# A minibinder for a streptococcal cytidyltransferase-like protein

Let's begin with the surface our binder covers on its target, a cytidyltransferase-like domain-containing protein from Streptococcus. Two stretches of chain form most of it, presenting leucines and tyrosines bordered by charged side chains. Our 65-residue binder lays two helices across them.

Here is the target: MKINSKTAVTFGRFNYFSKGHIYFFEEILKKWEKLVIVCLENSTSDERLDTSDDLLLNVFYKECDANFEKTLLPITTRLEAINIFAKKYPNRVTVTQGGRPENSPNDFNRCFPVSQFDLVFSKDYSKYFDLLRFEAFEKILERKVIAIHPSKYIHNTEIARLSDKKDMFWPEVWNYYKKKGIRV

And here is the starting binder: MRRKTRRQRRENRRKRRKARKFYRILRAQLREARENNGGIYSDEYFDRKQRSLDAQFDAIMEKNA

Computed backbone of the complex, before any changes:
Amino acid sequence: MKINSKTAVTFGRFNYFSKGHIYFFEEILKKWEKLVIVCLENSTSDERLDTSDDLLLNVFYKECDANFEKTLLPITTRLEAINIFAKKYPNRVTVTQGGRPENSPNDFNRCFPVSQFDLVFSKDYSKYFDLLRFEAFEKILERKVIAIHPSKYIHNTEIARLSDKKDMFWPEVWNYYKKKGIRV
Amino acid sequence: MRRKTRRQRRENRRKRRKARKFYRILRAQLREARENNGGIYSDEYFDRKQRSLDAQFDAIMEKNA
């Protein structure tokens, strides 16, 4: 099977770093040799497109802002959790932090140019934001966004374990949160 | 209050048509998310998202009446 010659890049808040995130990253690694994971810091909104009459972008920006209001963990804690995963793929996975691409799209495209990077997201039909962000980011970033569809295992695992939160996480990530006194 | 010109009325109708198109798409996406949820999020979660979408749609429609 041909490995894509570009590097995959994806981004998110990754507030609590779950098995769902890990499954998504491992699905990317089946098709791309290298993956860059950008953990988002809350950035200023000085480069947003004018949205006064654009329902899609108005809804999208509101969802993004609301999501960052709910992001309780410091960026350093979120990066440390993701690095537990990244250490298992030391030559293939890079973890970095960056500003919100909807607030600074030219900076994102400069750091991760289309010629070298494919932008990849999960398309989880159970998550409204996943569906919304494909159309929004293609418009904002003026580039193709590639979908990875989650498997049945991710959905079944989430459903079967809703009453026991620790099963949503790798043991090492769960133990990291416990050690830091973080309640999930 | 200022009277709207014929050009402004045409432009407002165009904006309303565009907003209705996206509203239908976004409502369908929200319905799909609810149908595929599998119990992860409550009905109240989806109701809040629906109310937020409706409110933003209504605001655009009123602004461009």
């Amino acid at each position: 099977m041909k490995i894509n010659s570009k590097t995959a890049v994806t981004f998110g808040r990754f507030n609590y770093f779950s098995k769902g995130h890990i499954y998504f990253f491992e699905e990317i690694l089946k098709k791309w040799e290298k993956l860059v994971i950008v953990c988002l810091e809350n950035s200023t909104s000085d480069e947003r497109l004018d949205t006064s009459d654009d329902l899609l972008l108005n809804v999208f920006y509101k969802e993004c802002d609301a999501n960052f209001e709910k992001t309780l963990l410091p960026i350093t804690t979120r990066l440390e959790a993701i690095n537990i995963f990244a250490k298992k793929y030391p030559n293939r996975v890079t973890v970095t932090q960056g500003g919100r691409p909807e607030n600074s799209p030219n900076d994102f495209n400069r750091c991760f140019p289309v010629s070298q990077f494919d932008l990849v997201f999960s398309k989880d039909y159970s998550k409204y934001f996943d569906l919304l962000r494909f159309e929004a980011f293609e418009k904002i970033l003026e580039r193709k966004v590639i979908a990875i569809h989650p498997s049945k295992y991710i959905h079944n695992t989430e459903i079967a374990r809703l009453s026991d939160k620790k099963d949503m996480f790798w043991p090492e990530v769960w133990n990291y949160y416990k050690k830091k006194g973080i309640r999930v | 209050m200022r009277r709207k010109t014929r050009r402004q009325r045409r432009e407002n109708r165009r904006k309303r048509r565009k907003a209705r198109k996206f509203y239908r798409i976004l409502r369908a996406q929200l319905r799909e998310a609810r149908e595929n949820n599998g119990g992860i999020y409550s009905d109240e979660y989806f109701d809040r998202k629906q109310r937020s979408l409706d409110a933003q749609f209504d605001a655009i429609m009123e602004k461009n009446a």

Every structure and binding effect we discuss is computed, and would need experiments to confirm it. Each mutant is built on the running best and compared with it. Mutated positions belong to the binder, and their contact partners to the target.

## F to Q at position 22, N to S at position 37

Both sit in the first helix, where F22 rests against the target's L55 and L56, and N37 grazes S126. As a result of these mutations, predicted affinity increases greatly, and the pair becomes the running best.

Q22 keeps touching L55 and hydrogen-bonds to its backbone and to D54. S37 still grazes S126, while the binder's L26 loses contact with V59. A smaller, polar side chain may suit this acidic edge better than a phenyl ring, but we cannot credit either mutation alone.

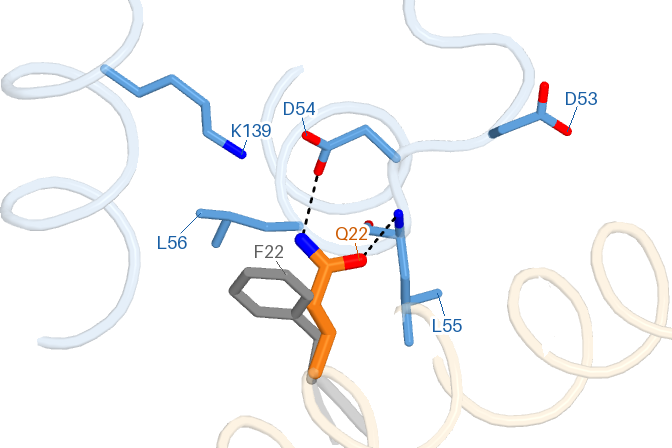
F to Q at position 22 beside D54, L55 and L56, with the old side chain gray, the new one orange and target residues blue. Throughout, dashed lines are the polar contacts of just the one model drawn; the text goes by what most predictions agree on, which may be fewer bonds.

## F to I at position 57

On the second helix, F57 leans on the target's L55. Probably, isoleucine leaves the binder holding on about as tightly in the model, so we keep phenylalanine. I57 meets the same leucine, suggesting that this contact needs no ring.

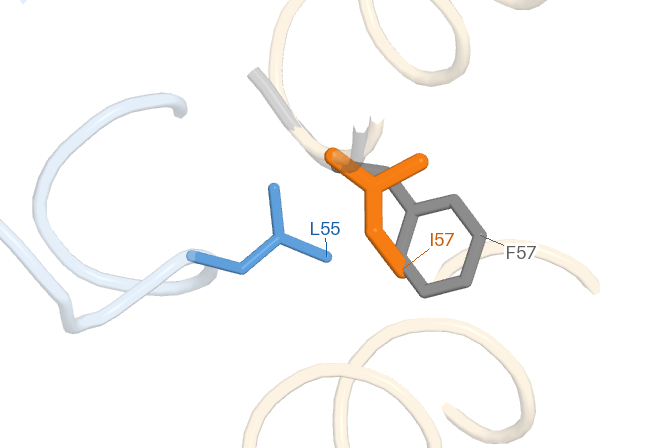
F to I at position 57, with the target's L55.

## F to Y at position 57

Now we add a hydroxyl to that same ring against L55. This mutant's affinity is estimated to be close to that of the running best, which stays. Y57 also touches L55, and the hydroxyl apparently adds little.

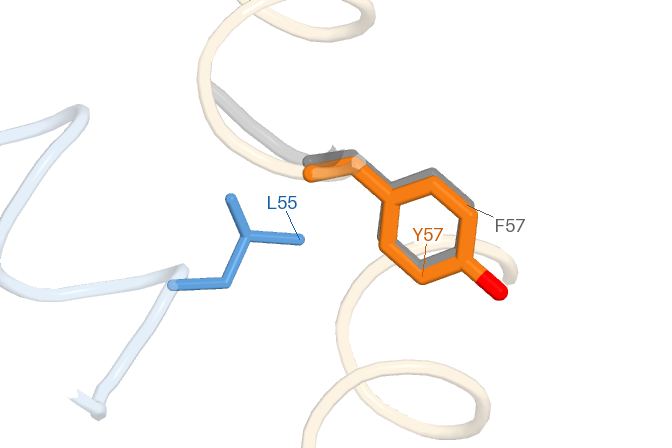
F to Y at position 57, next to L55.

## Y to W at position 23

Y23 reaches L55 from the first helix. When it comes to tryptophan here, predicted binding stays about where it was, and we keep tyrosine. The larger ring finds only the same leucine, which may explain why.

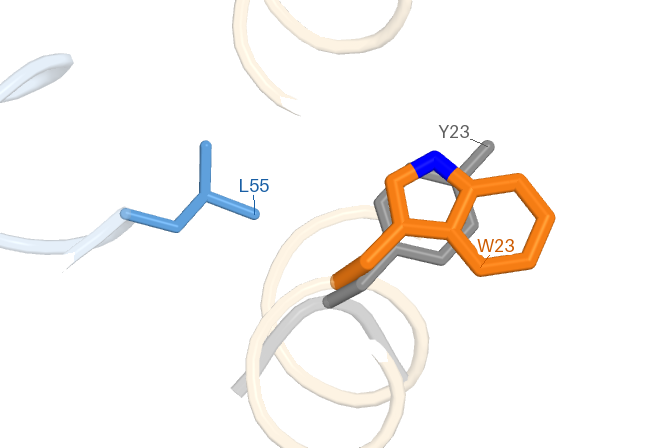
Y to W at position 23, alongside L55.

## K to N at position 63

Near the end of the second helix, K63 hydrogen-bonds to S52 and forms a salt bridge with D53. With asparagine, computed affinity holds, and we retain lysine. N63 makes no lasting target contact. Perhaps water competes so well at this edge that the lysine's bonds are worth little.

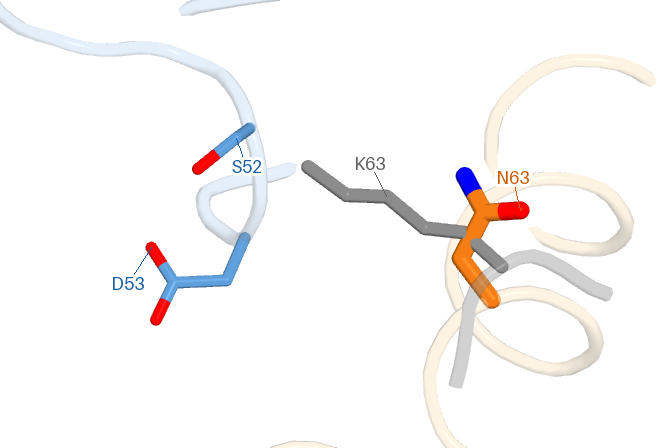
K to N at position 63, with S52 and D53.

## L to V at position 26, Q to G at position 29

Midway along the first helix, L26 touches L55 and L56, and Q29 touches L131. Probably, these mutations leave the binder gripping less tightly in the model, so we drop them.

V26 keeps L56 but trades L55 for Y128 and L132, while G29 only skims Y128 and L131. Both side chains shrink, and glycine tends to destabilize helices, so either mutation could be responsible.

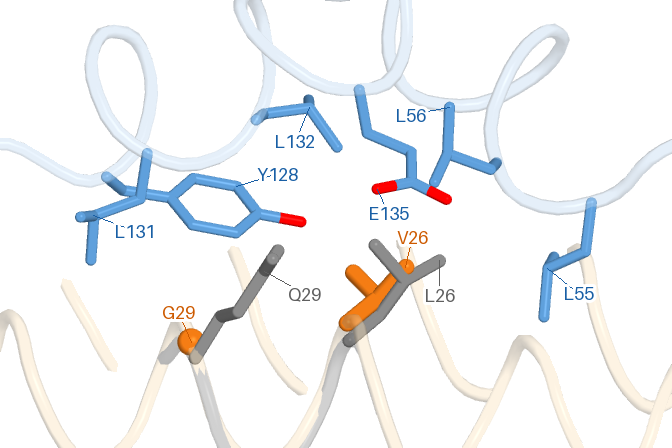
L to V at position 26 and Q to G at position 29, among L55, L56, Y128, L131 and L132.

## S to Y at position 37, Y to W at position 41

S37 brushes the target's S126, and Y41, in the binder's loop, brushes S126 and K127. This mutant's affinity is estimated to be lower than that of the running best, and we set it aside.

Y37 now rests on S126, while W41 grazes S126 alone. Extra bulk may fit this polar loop poorly, though the contacts offer no clear explanation.

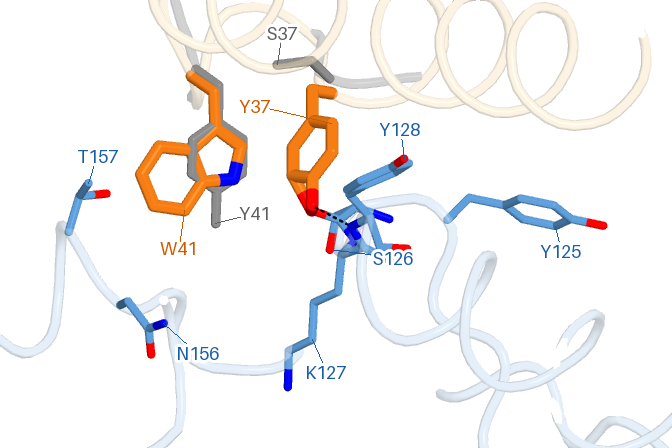
S to Y at position 37 and Y to W at position 41 near S126 and K127, with the old binder overlaid on the new pose.

## E to I at position 32

In the first helix, E32 lies against the target's Y125. When we put isoleucine here, predicted binding gets better, giving us a new running best.

I32 touches both Y125 and L131, and the binder's Q29 picks up Y128. A hydrocarbon side chain likely covers this ring and leucine better than a carboxylate, which prefers water.

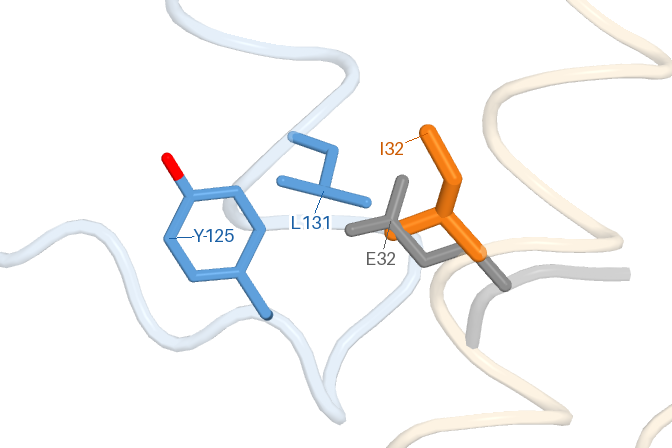
E to I at position 32, with Y125 and L131.

## K to M at position 18, A to K at position 33

Back along that helix, K18 forms a salt bridge with D54 but sits near the similarly charged K139. Farther on, A33 nestles against Y128. As a result of these mutations, predicted affinity decreases sharply, and we discard both.

M18 loses the bridge and only grazes D53, while K33 still touches Y128. The binder's I32 loses Y125 and L131, and its L26 trades L56 for L132. The long lysine may push the helix out of place, but the missing bridge could matter too.

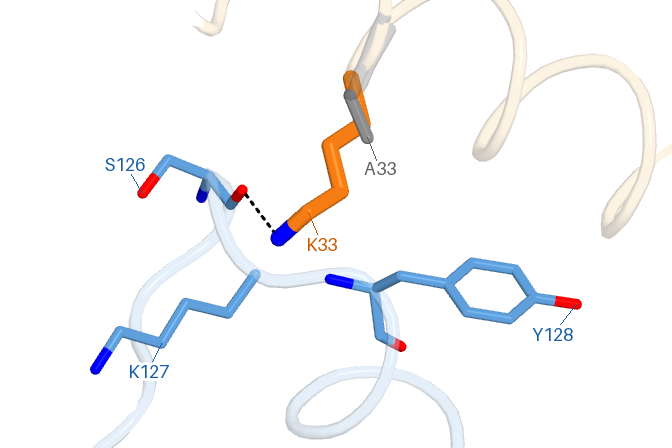
A to K at position 33 near S126, K127 and Y128, with the old binder overlaid on the new pose.

## I to Y at position 40

From the binder's loop, I40 touches T157 and E158, outside the main patch. Probably, tyrosine leaves modelled binding about as tight, so isoleucine stays. Y40 keeps T157 and exchanges E158 for A160, apparently an even trade.

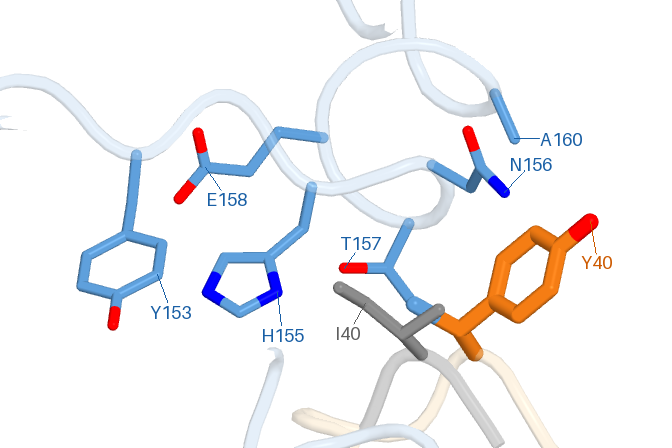
I to Y at position 40, near T157, E158 and A160.

## I to V at position 32

We return to I32, which spans Y125 and L131. The valine mutant's affinity is estimated to be close to that of the running best, and we keep isoleucine. V32 reaches both partners, suggesting that nonpolar character matters more than the extra carbon.

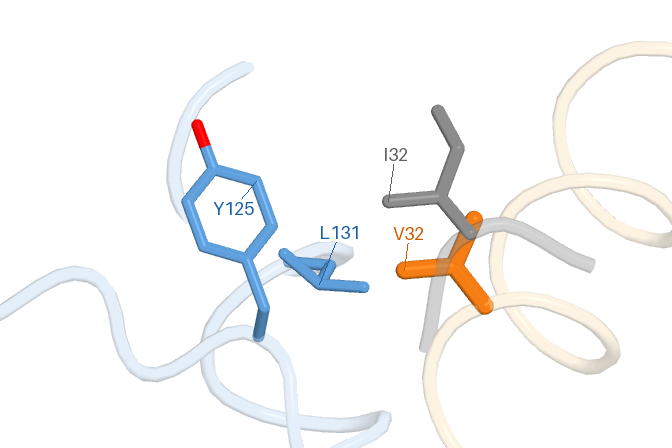
I to V at position 32, beside Y125 and L131.

## L to N at position 30, S to K at position 37

L30 sits against the target's Y128, and S37 skims S126. When it comes to this pair, predicted binding gets worse, and neither mutation is kept.

Both new residues retain those contacts, but the binder's Q29 loses Y128. Polar asparagine is plausibly a poorer partner for the ring and a poorer helix former, although we cannot exclude an effect of K37.

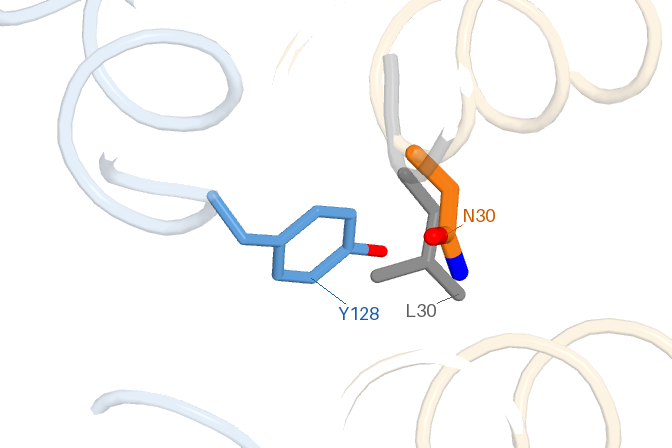
L to N at position 30, with Y128.

## Q to L at position 29

In the running best, Q29 touches Y128 and L131. As a result of switching to leucine, predicted affinity increases, and we carry this mutant forward.

L29 has the same two partners, so the gain probably comes from chemistry: leucine covers nonpolar surface without burying an amide, and it favors a helix.

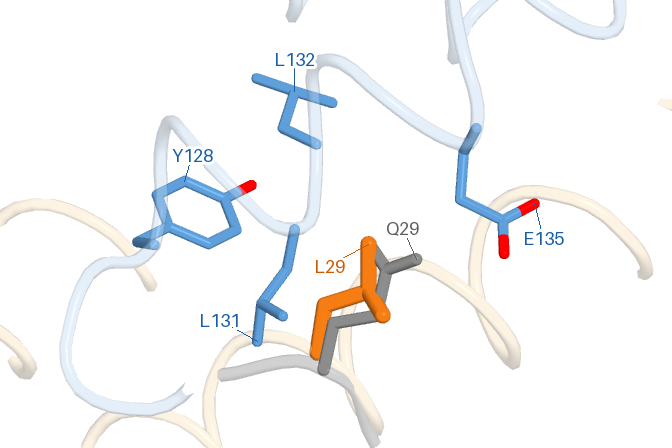
Q to L at position 29, near Y128 and L131.

## Q to D at position 22

Q22 now touches L55 and L56 and hydrogen-bonds to both their backbones and to D54. Probably, aspartate leaves the binder attached about as tightly in the model, so glutamine stays.

D22 still touches both leucines, but loses the hydrogen bonds and brings negative charge near D54. The contacts don't explain this tolerance, which warns us against treating those bonds as essential.

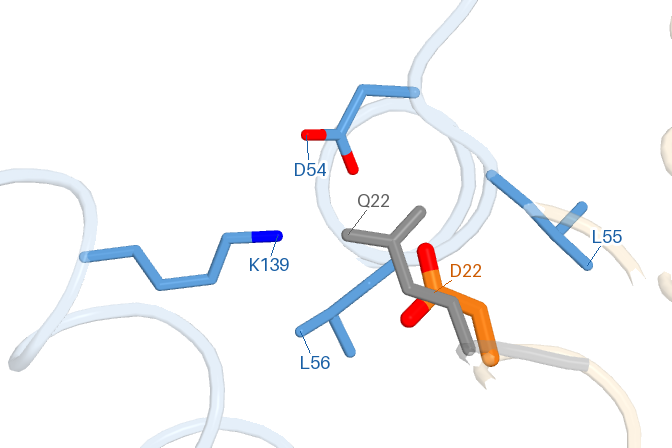
Q to D at position 22, with D54, L55 and L56.

## L to M at position 53

On the second helix, L53 presses against the target's L55. The methionine mutant's affinity is estimated to be close to that of the running best, and leucine remains. M53 only brushes L55, V59 and Y128, while the binder's Q56 gains N58, so the changes may offset each other.

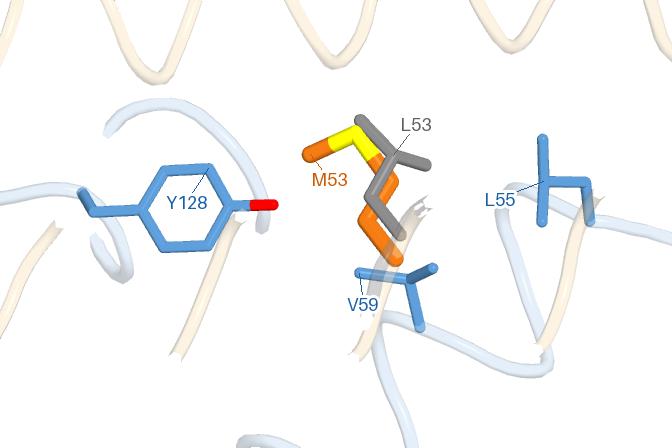
L to M at position 53, among L55, V59 and Y128.

## What this target wants

Our overall best carries Q22, L29, I32 and S37, and is predicted to bind far better than the starting design.

Here is its sequence: MRRKTRRQRRENRRKRRKARKQYRILRALLRIARENSGGIYSDEYFDRKQRSLDAQFDAIMEKNA

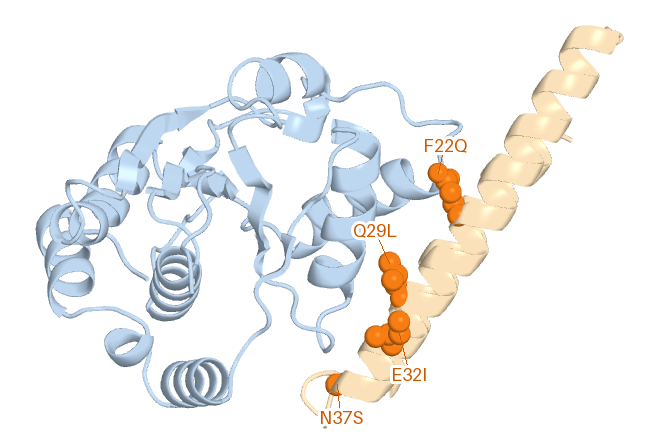
The final complex, with the target pale blue, the binder pale orange and the mutated side chains as orange spheres.

The predictions favor nonpolar coverage of the target's Y125, Y128 and L131. The clearest evidence is for leucine at binder position 29 and isoleucine or valine at 32, with L30 and A33 also meeting Y128.

The target's L55 is the other hub, surrounded by binder positions 22, 23, 26, 53, 57 and 60. The hydrophobic swaps at 23, 53 and 57 make little predicted difference. At 22, glutamine and aspartate fare alike, and the move away from phenylalanine is favored only in combination with S37. Among the charged contacts, the binder's K63 appears dispensable, while its K18 is never tested alone.

The predictions disfavor shrinking 26 and 29 together, enlarging 37 and 41 together, pairing N30 with K37, and especially pairing M18 with K33. Those warnings apply to the pairs, since no mutant separates their members.